# Side-chain swaps in a minibinder against an EthD domain-containing protein

The target is an EthD domain-containing protein from Basidiomycota.

Target sequence: MTFTVLITVWRKPGMSMEAFYDHYENVHMPLIRELAGDKIPISHNRLYVERTGTELKERMVQPSECGDGIDYDAVAELNFEDEAHNLAYWKVLYAPEAQGRLTEDEYKFMDRSKLRIVSMYKKELMIRNDFHAGKDSVEKYSFLPHGKFA

Starting binder sequence: MEKLRKFLEEEKKKYPPSVQMFFDILLENLEDMSGEEVRGALEGLFVRHVSSDEIFEEAVEILEEDVQ

In silico complex, binder last:
């Protein structure tokens, strides 16, 4: 059983979604990989909300005007072997010099006042039988495991 | 850093174990950080994990007393 953390991220005020995505993937993630070393999670998926300006581009279900709770710009799912792995990850990221580099980069692309981190009770997958369940899904999509190699 | 450490140890008790973990990480590293590094770590802890600008400002005031 894995230990799963969900992170919701808001982009830096005034930043386009394209610039946010580019910095997150091409600057922040390489920094995380450098800082975390062999403590990176088993997988680290990142999902970016589709927007036009500040609004959702399209809604498949129309929520009430009091909100649908989707004001973040990205969701990350981090999977760890266990709670000890999660602790080791945060310990290396929050080491003195590492934390400084992490914080400085975060100021460039996210609203640090709004970042939310929560542990998940369970993660369940439904995978079609014709998907190579005995192999990593990356083989069909330039195979590499998700965020561990990004 | 004696006053800040005491403040952090007492403040930690108010939160669940998942948040206490981040207090413990900061406490473990406290003596290995400069005042500026500690200020950055306090922001990470109180703004991000505790979600309280007020407690962050209180912690910074205590830090400034300790580094004076």
């Amino acid at each position: 059983m894995t230990f799963t953390v969900l992170i919701t991220v808001w982009r830096k005020p005034g930043m386009s979604m394209e610039a946010f995505y580019d910095h997150y993937e091409n600057v922040h993630m390489p920094l995380i990989r450098e800082l975390a070393g062999d403590k990176i999670p088993i997988s680290h998926n990142r999902l970016y909300v589709e927007r036009t300006g500040t609004e959702l581009k399209e809604r498949m279900v129309q929520p009430s005007e009091c909100g649908d709770g989707i004001d973040y710009d990205a969701v990350a799912e981090l999977n760890f072997e266990d709670e000890a792995h999660n602790l080791a990850y945060w310990k290396v990221l929050y080491a003195p010099e590492a934390q400084g580099r992490l914080t400085e980069d975060e100021y460039k692309f996210m609203d640090r006042s709004k970042l939310r981190i929560v542990s998940m009770y369970k993660k369940e997958l439904m995978i079609r039988n014709d998907f190579h369940a005995g192999k990593d899904s990356v083989e069909k999509y330039s195979f590499l495991p998700h965020g561990k190699f990004a | 850093m004696e006053k800040l450490r005491k403040f952090l140890e007492e403040e930690k008790k108010k939160y669940p174990p998942s948040v206490q973990m981040f207090f413990d990480i900061l406490l473990e590293n406290l003596e290995d950080m400069s005042g500026e590094e500690v200020r950055g770590a306090l922001e990470g802890l109180f703004v991000r994990h505790v979600s309280s600008d007020e407690i962050f400002e209180e912690a910074v005031e205590i830090l400034e007393e300790d580094v004076q």

All structures and binding effects described here are predicted by computation rather than measured at the bench.

## 1. E28Y

In the binder's second helix, E28 forms a salt bridge with target K91. With tyrosine in its place, the design is predicted to bind worse than the start. It has no reliable placement on the target, but the lost charge pairing is a likely cost.

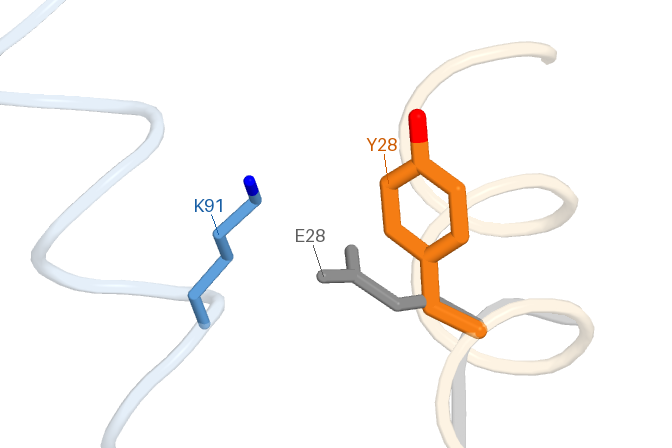
E28Y is laid onto the earlier design's pose beside target K91, with the old side chain gray, the new one orange and the target blue. These views use one predicted model apiece and draw its polar contacts as dashes; the text counts only contacts that most of the models share.

## 2. E43F

Binder E43, in the third helix, hydrogen-bonds to target Y107 and pairs with target R112. The phenylalanine design is predicted to bind worse. Its contacts are uncertain, though a phenyl ring can supply neither polar interaction.

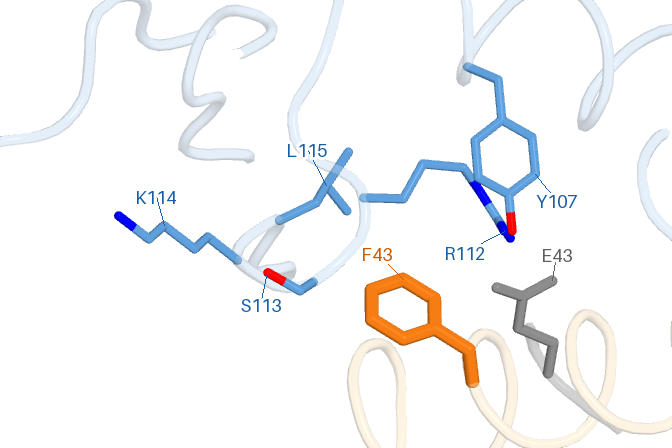
E43F is shown with target Y107, R112, S113, K114 and L115.

## 3. S51L

Leucine replaces S51, a binder loop residue with no steady target contact. This design is predicted to bind worse and settles into no convincing complex. The starting contacts do not explain why; the loop may prefer a small polar residue.

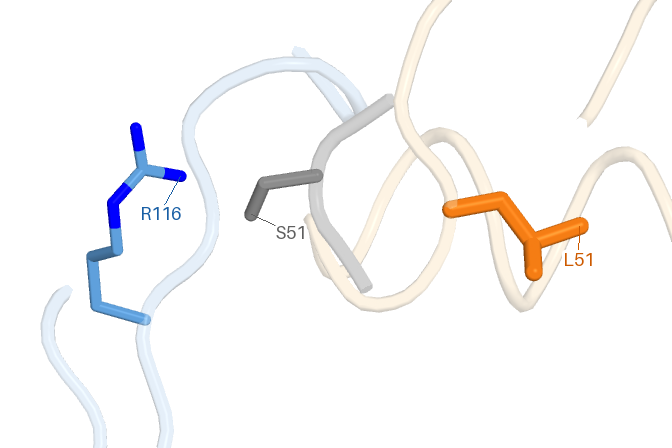
S51L is laid onto the earlier design's pose near target R116.

## 4. F22Y/H49F

Binder F22, in the second helix, rests against target W90 and Y94, while binder H49, in the third, hydrogen-bonds to that same Y94. With both swapped, the design is predicted to bind worse. No dependable pose emerges. Phenylalanine cannot keep the histidine's hydrogen bond, but this design cannot separate the two effects.

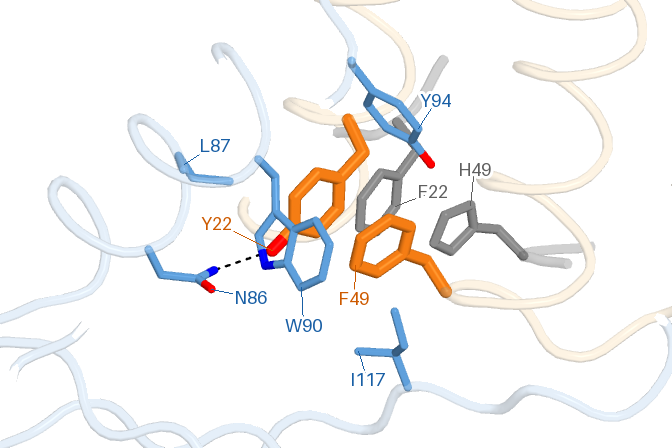
F22Y/H49F is shown among target N86, L87, W90, Y94 and I117.

## 5. E43I

Isoleucine replaces binder E43, the partner of target Y107 and R112. The design is predicted to bind worse, and its placement is unresolved. An aromatic and a branched hydrocarbon both fall short here, suggesting that the carboxylate is what matters.

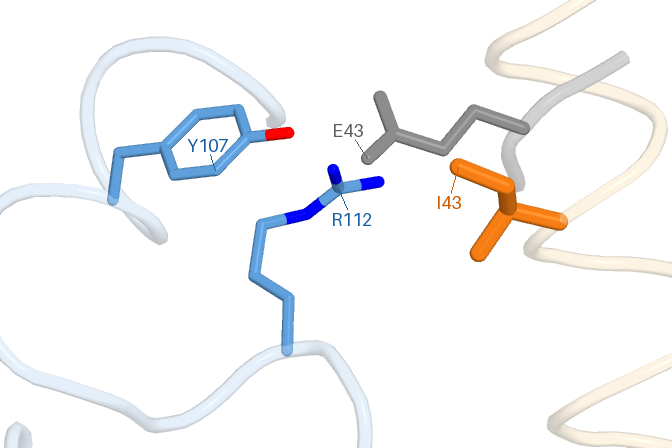
E43I appears beside target Y107 and R112.

## 6. A41L/R48Y

In the binder's third helix, A41 grazes target Q99. Binder R48 hydrogen-bonds to target Y94, forms a salt bridge with target E106 and touches target L115, close to the like charge of target R112. The double swap is predicted to bind worse, so the start remains the running best. Without a trustworthy pose, added bulk and the lost salt bridge are both possible causes.

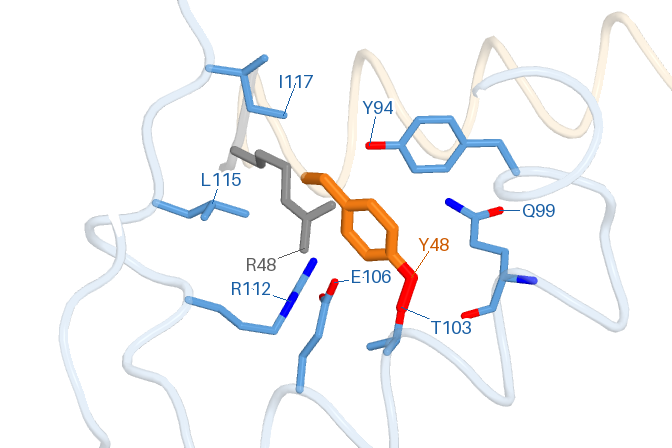
R48Y is shown with target Y94, Q99, T103, E106, R112, L115 and I117.

## 7. M21P/V47T

Binder M21, in the second helix, lies against target L87 and W90, and binder V47, in the third, against target S113. Carrying proline and threonine, the design is predicted to bind better and becomes the running best.

P21 retains target L87, and T47 retains target S113. Elsewhere, binder F22 gains target L87, binder D32 reaches target P96, and the binder's G40 backbone hydrogen-bonds to target R112, while binder I25 leaves target L87 and W90. The gain may reflect a reseating of the helices, which cannot be credited to either swap alone.

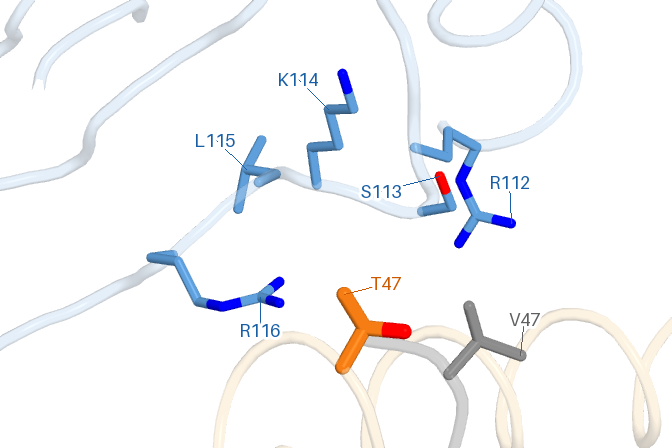
V47T is shown along target residues R112 through R116.

## 8. R48N

In the running best, binder R48 pairs with target E106 and touches target L115 and I117, still near target R112. With asparagine there, the design is predicted to bind about as well, and the swap is not kept.

N48 keeps the packing, hydrogen-bonds to the target backbone at R112 and L115, and makes a main-chain bond with target I117, which binder H49 now touches. These gains and the relief of charge repulsion may just offset the lost salt bridge.

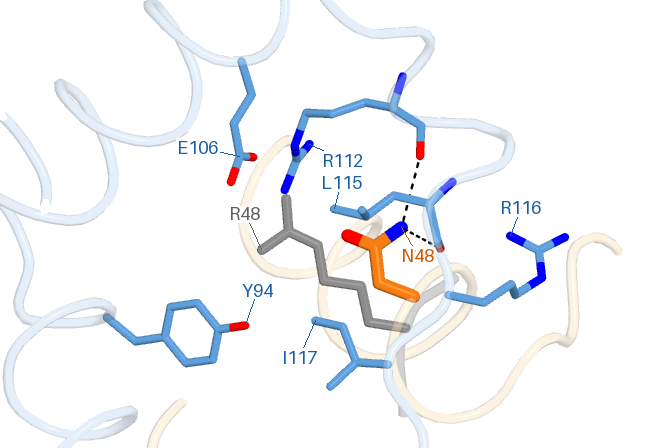
R48N appears with target Y94, E106, R112, L115, R116 and I117.

## 9. Y15M

Methionine replaces Y15, in a binder loop, where it has no lasting contact with the target. Predicted binding is essentially unchanged, and the running best keeps tyrosine. M15 finds no steady partner either, consistent with a position outside the interface.

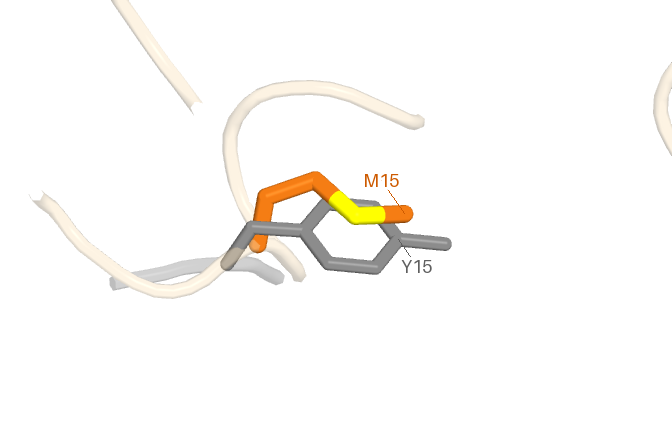
Y15M is shown with no target residue near enough to draw.

## 10. F22Y

Binder F22 now lies against target L87 and W90, and this swap adds a hydroxyl to its ring. The design is predicted to bind better and becomes the running best.

Y22 preserves both contacts and hydrogen-bonds to target N86, the likely source of the gain. Binder R48 also gains a main-chain bond with target I117, while binder S51 loses a hydrogen bond to target R116. The result casts suspicion on H49F in design 4, although the background differs.

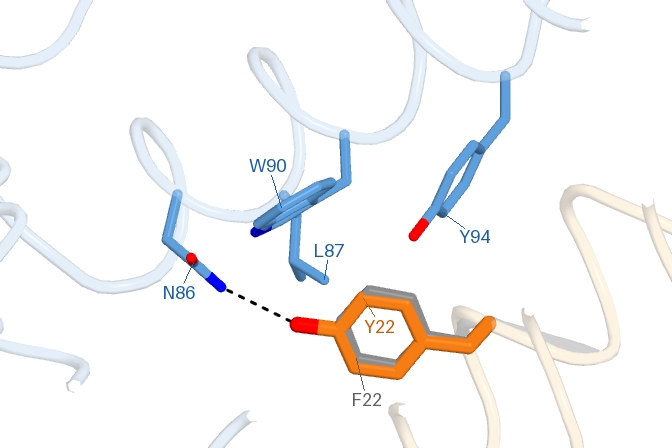
F22Y is shown with target N86, L87, W90 and Y94.

## 11. P21W/Y22F

Binder P21 touches target L87, and binder Y22 engages target N86, L87 and W90. Swapping them for tryptophan and phenylalanine gives a design predicted to bind far worse.

W21 reaches target L87 and K91, and F22 touches target L87, W90 and Y94. However, the bond to target N86 disappears, as does the main-chain bond between binder R48 and target I117. Extra nonpolar contact apparently fails to compensate, and replacing proline may carry its own cost.

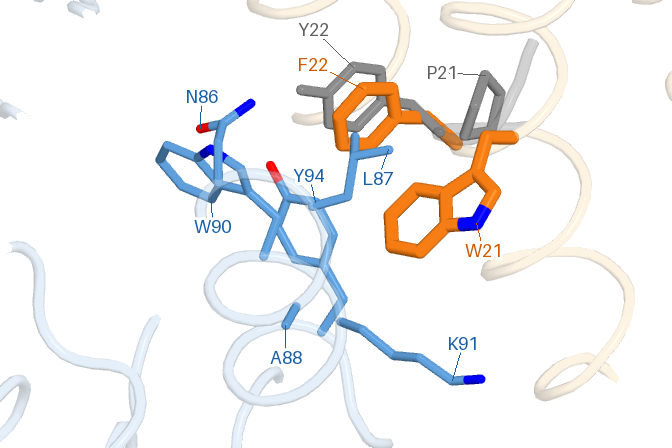
P21W/Y22F appears among target N86, L87, A88, W90, K91 and Y94.

## 12. Y22H/H49F

Binder Y22 bonds to target N86 while resting on target L87 and W90; binder H49 both touches and hydrogen-bonds to target Y94. This pair of swaps is predicted to bind far worse. The complex cannot be modelled with confidence, but disturbing two rings that each combine packing with a hydrogen bond is a plausible cause.

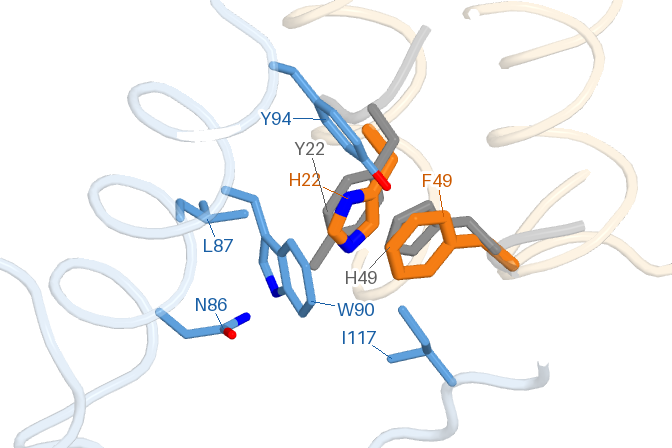
Y22H/H49F is shown with target N86, L87, W90, Y94 and I117.

## 13. Y22H/E37N

The same swap at binder Y22 now accompanies one at third-helix E37, whose backbone hydrogen-bonds to target Q99. The design is predicted to bind far worse, with no reliable geometry. Y22H is common to this design and design 12, hinting that histidine is too short or polar for the site, though it is never tested alone.

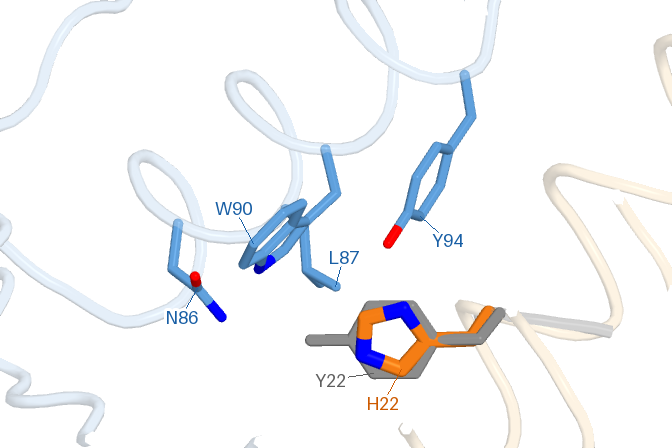
Y22H appears beside target N86, L87, W90 and Y94.

## 14. T47N

Binder T47 touches target S113, hydrogen-bonds to the backbone of target R112 and uses its own backbone to bond with target R116. The asparagine design is predicted to bind worse. N47 makes all the same contacts, so they do not explain the decline.

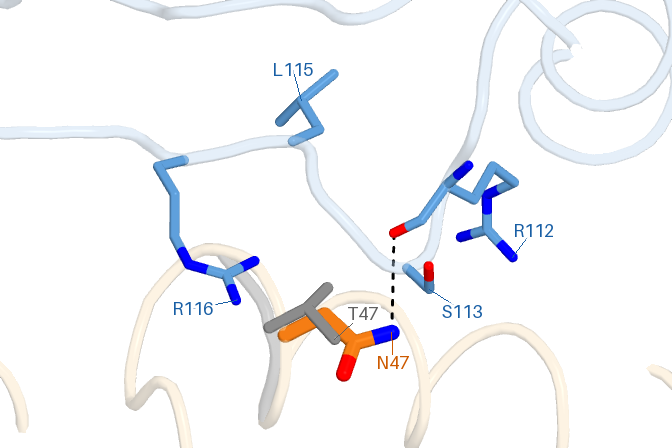
T47N is shown with target R112, S113, L115 and R116.

## 15. R48H

Binder R48 bonds with target Y94 and E106 and lies along target L115 and I117, its positive charge near target R112. With histidine, the design is predicted to bind better and takes over as the running best.

H48 gives up target Y94 and E106 but keeps the packing and the main-chain bond to target I117. It also rests against target R112 and hydrogen-bonds to its backbone. Binder H49 gains target W90 and I117, and binder S51 regains target R116, while binder E37 loses its bond to target Q99. A mostly neutral ring probably relieves repulsion, as asparagine would, while offering more surface for packing.

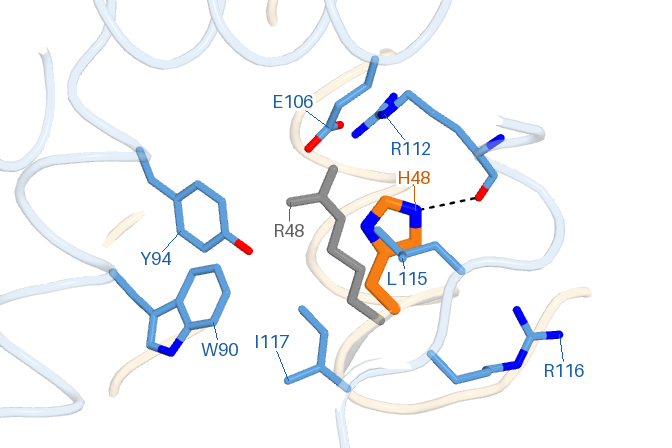
R48H appears among target W90, Y94, E106, R112, L115, R116 and I117.

## 16. T47N

With H48 beside it, binder T47 touches only target S113. In this setting the asparagine swap is predicted to bind far worse. The N47 backbone bonds to target R116, but the S113 contact goes, along with binder S51's bond to R116. Threonine's branched shape may suit this position better in both backgrounds.

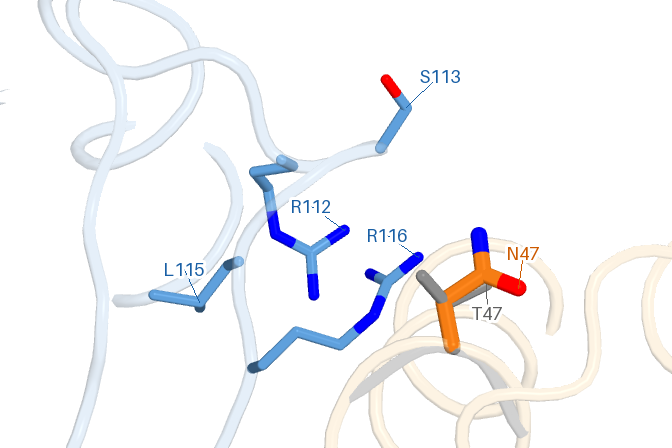
T47N is shown near target R112, S113, L115 and R116.

## 17. H48S

Serine replaces binder H48, which nestles against target R112, L115 and I117. The design is predicted to bind worse.

S48 retains target L115 and I117 and bonds to the L115 backbone, but loses target R112. Target R116 now bonds to binder T47's backbone instead of binder S51. Together with the asparagine result, this suggests that the ring contributes something beyond removing a positive charge.

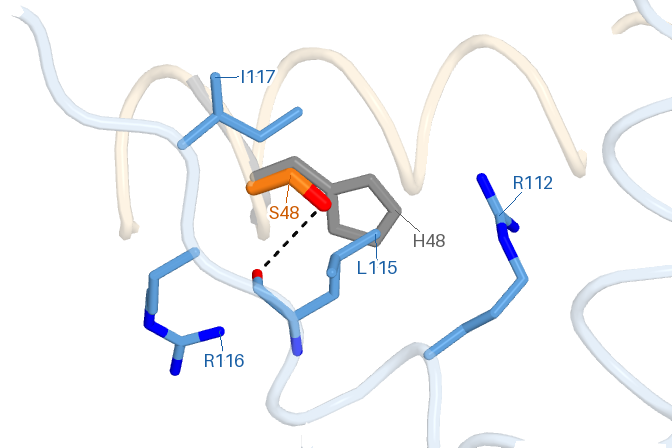
H48S appears with target R112, L115, R116 and I117.

## 18. G40D/I55L

Binder G40, in the third helix, meets target R112 through a backbone hydrogen bond; binder I55, in the fourth, has no steady target contact. The double swap is predicted to bind better, and both changes enter the running best.

D40 keeps the backbone bond and adds a salt bridge to target R112, a hydrogen bond to target Y107 and packing against target T103 and Y107. L55 stays out of contact. The aspartate is thus the likelier contributor, although neither swap is isolated.

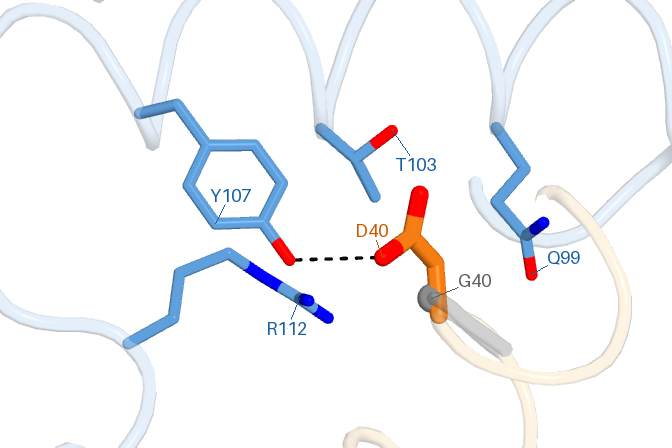
G40D is shown with target Q99, T103, Y107 and R112.

## 19. R39W/A41T

In the binder's third helix, R39 and A41 only brush target Y107 and Q99, respectively. With tryptophan and threonine, the design is predicted to bind far worse and is set aside.

Both new residues remain peripheral. Binder I25 gains target W90, but binder N29 loses its bond to the target Y94 backbone, and binder D40 and E43 lose packing against target Y107 and R112, respectively. Bulkier residues at the rim may unsettle contacts elsewhere.

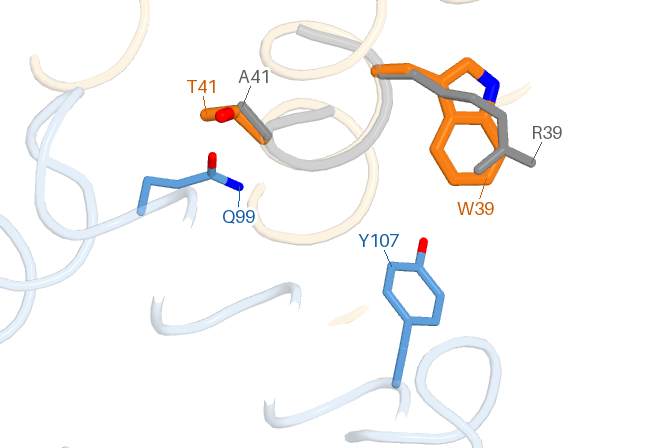
R39W/A41T appears beside target Q99 and Y107.

## What this target wants from a binder

The best design overall is design 18, carrying M21P/F22Y/G40D/V47T/R48H/I55L. It is predicted to bind far better than the start, with a confidently modelled interface.

Final sequence: MEKLRKFLEEEKKKYPPSVQPYFDILLENLEDMSGEEVRDALEGLFTHHVSSDELFEEAVEILEEDVQ

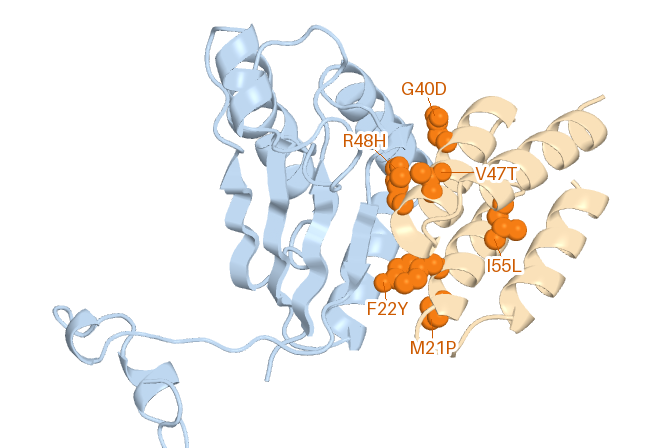
The whole final complex shows the target in pale blue and the binder in pale orange, with side chains that differ from the start as orange spheres.

Along the target's N86, L87, W90 and Y94, the predictions favor rings that both pack and hydrogen-bond: tyrosine at binder position 22 and histidine at 49. They also favor carboxylates opposite the target's positive charges, with binder E28 facing target K91, and binder D40 and E43 facing target R112. At binder position 48, histidine fits target R112, L115 and I117 best among the residues tried. Binder P21 and T47 are favored as a pair, and serine is preferred to leucine at 51.

The predictions argue against trading the binder's acids at 28 or 43 for bulky uncharged residues, placing asparagine at 47, or shrinking 48 to serine. Tryptophan at 21 or 39, histidine at 22, larger residues at 41 and phenylalanine at 49 also look unfavorable, although that evidence comes only from combined swaps.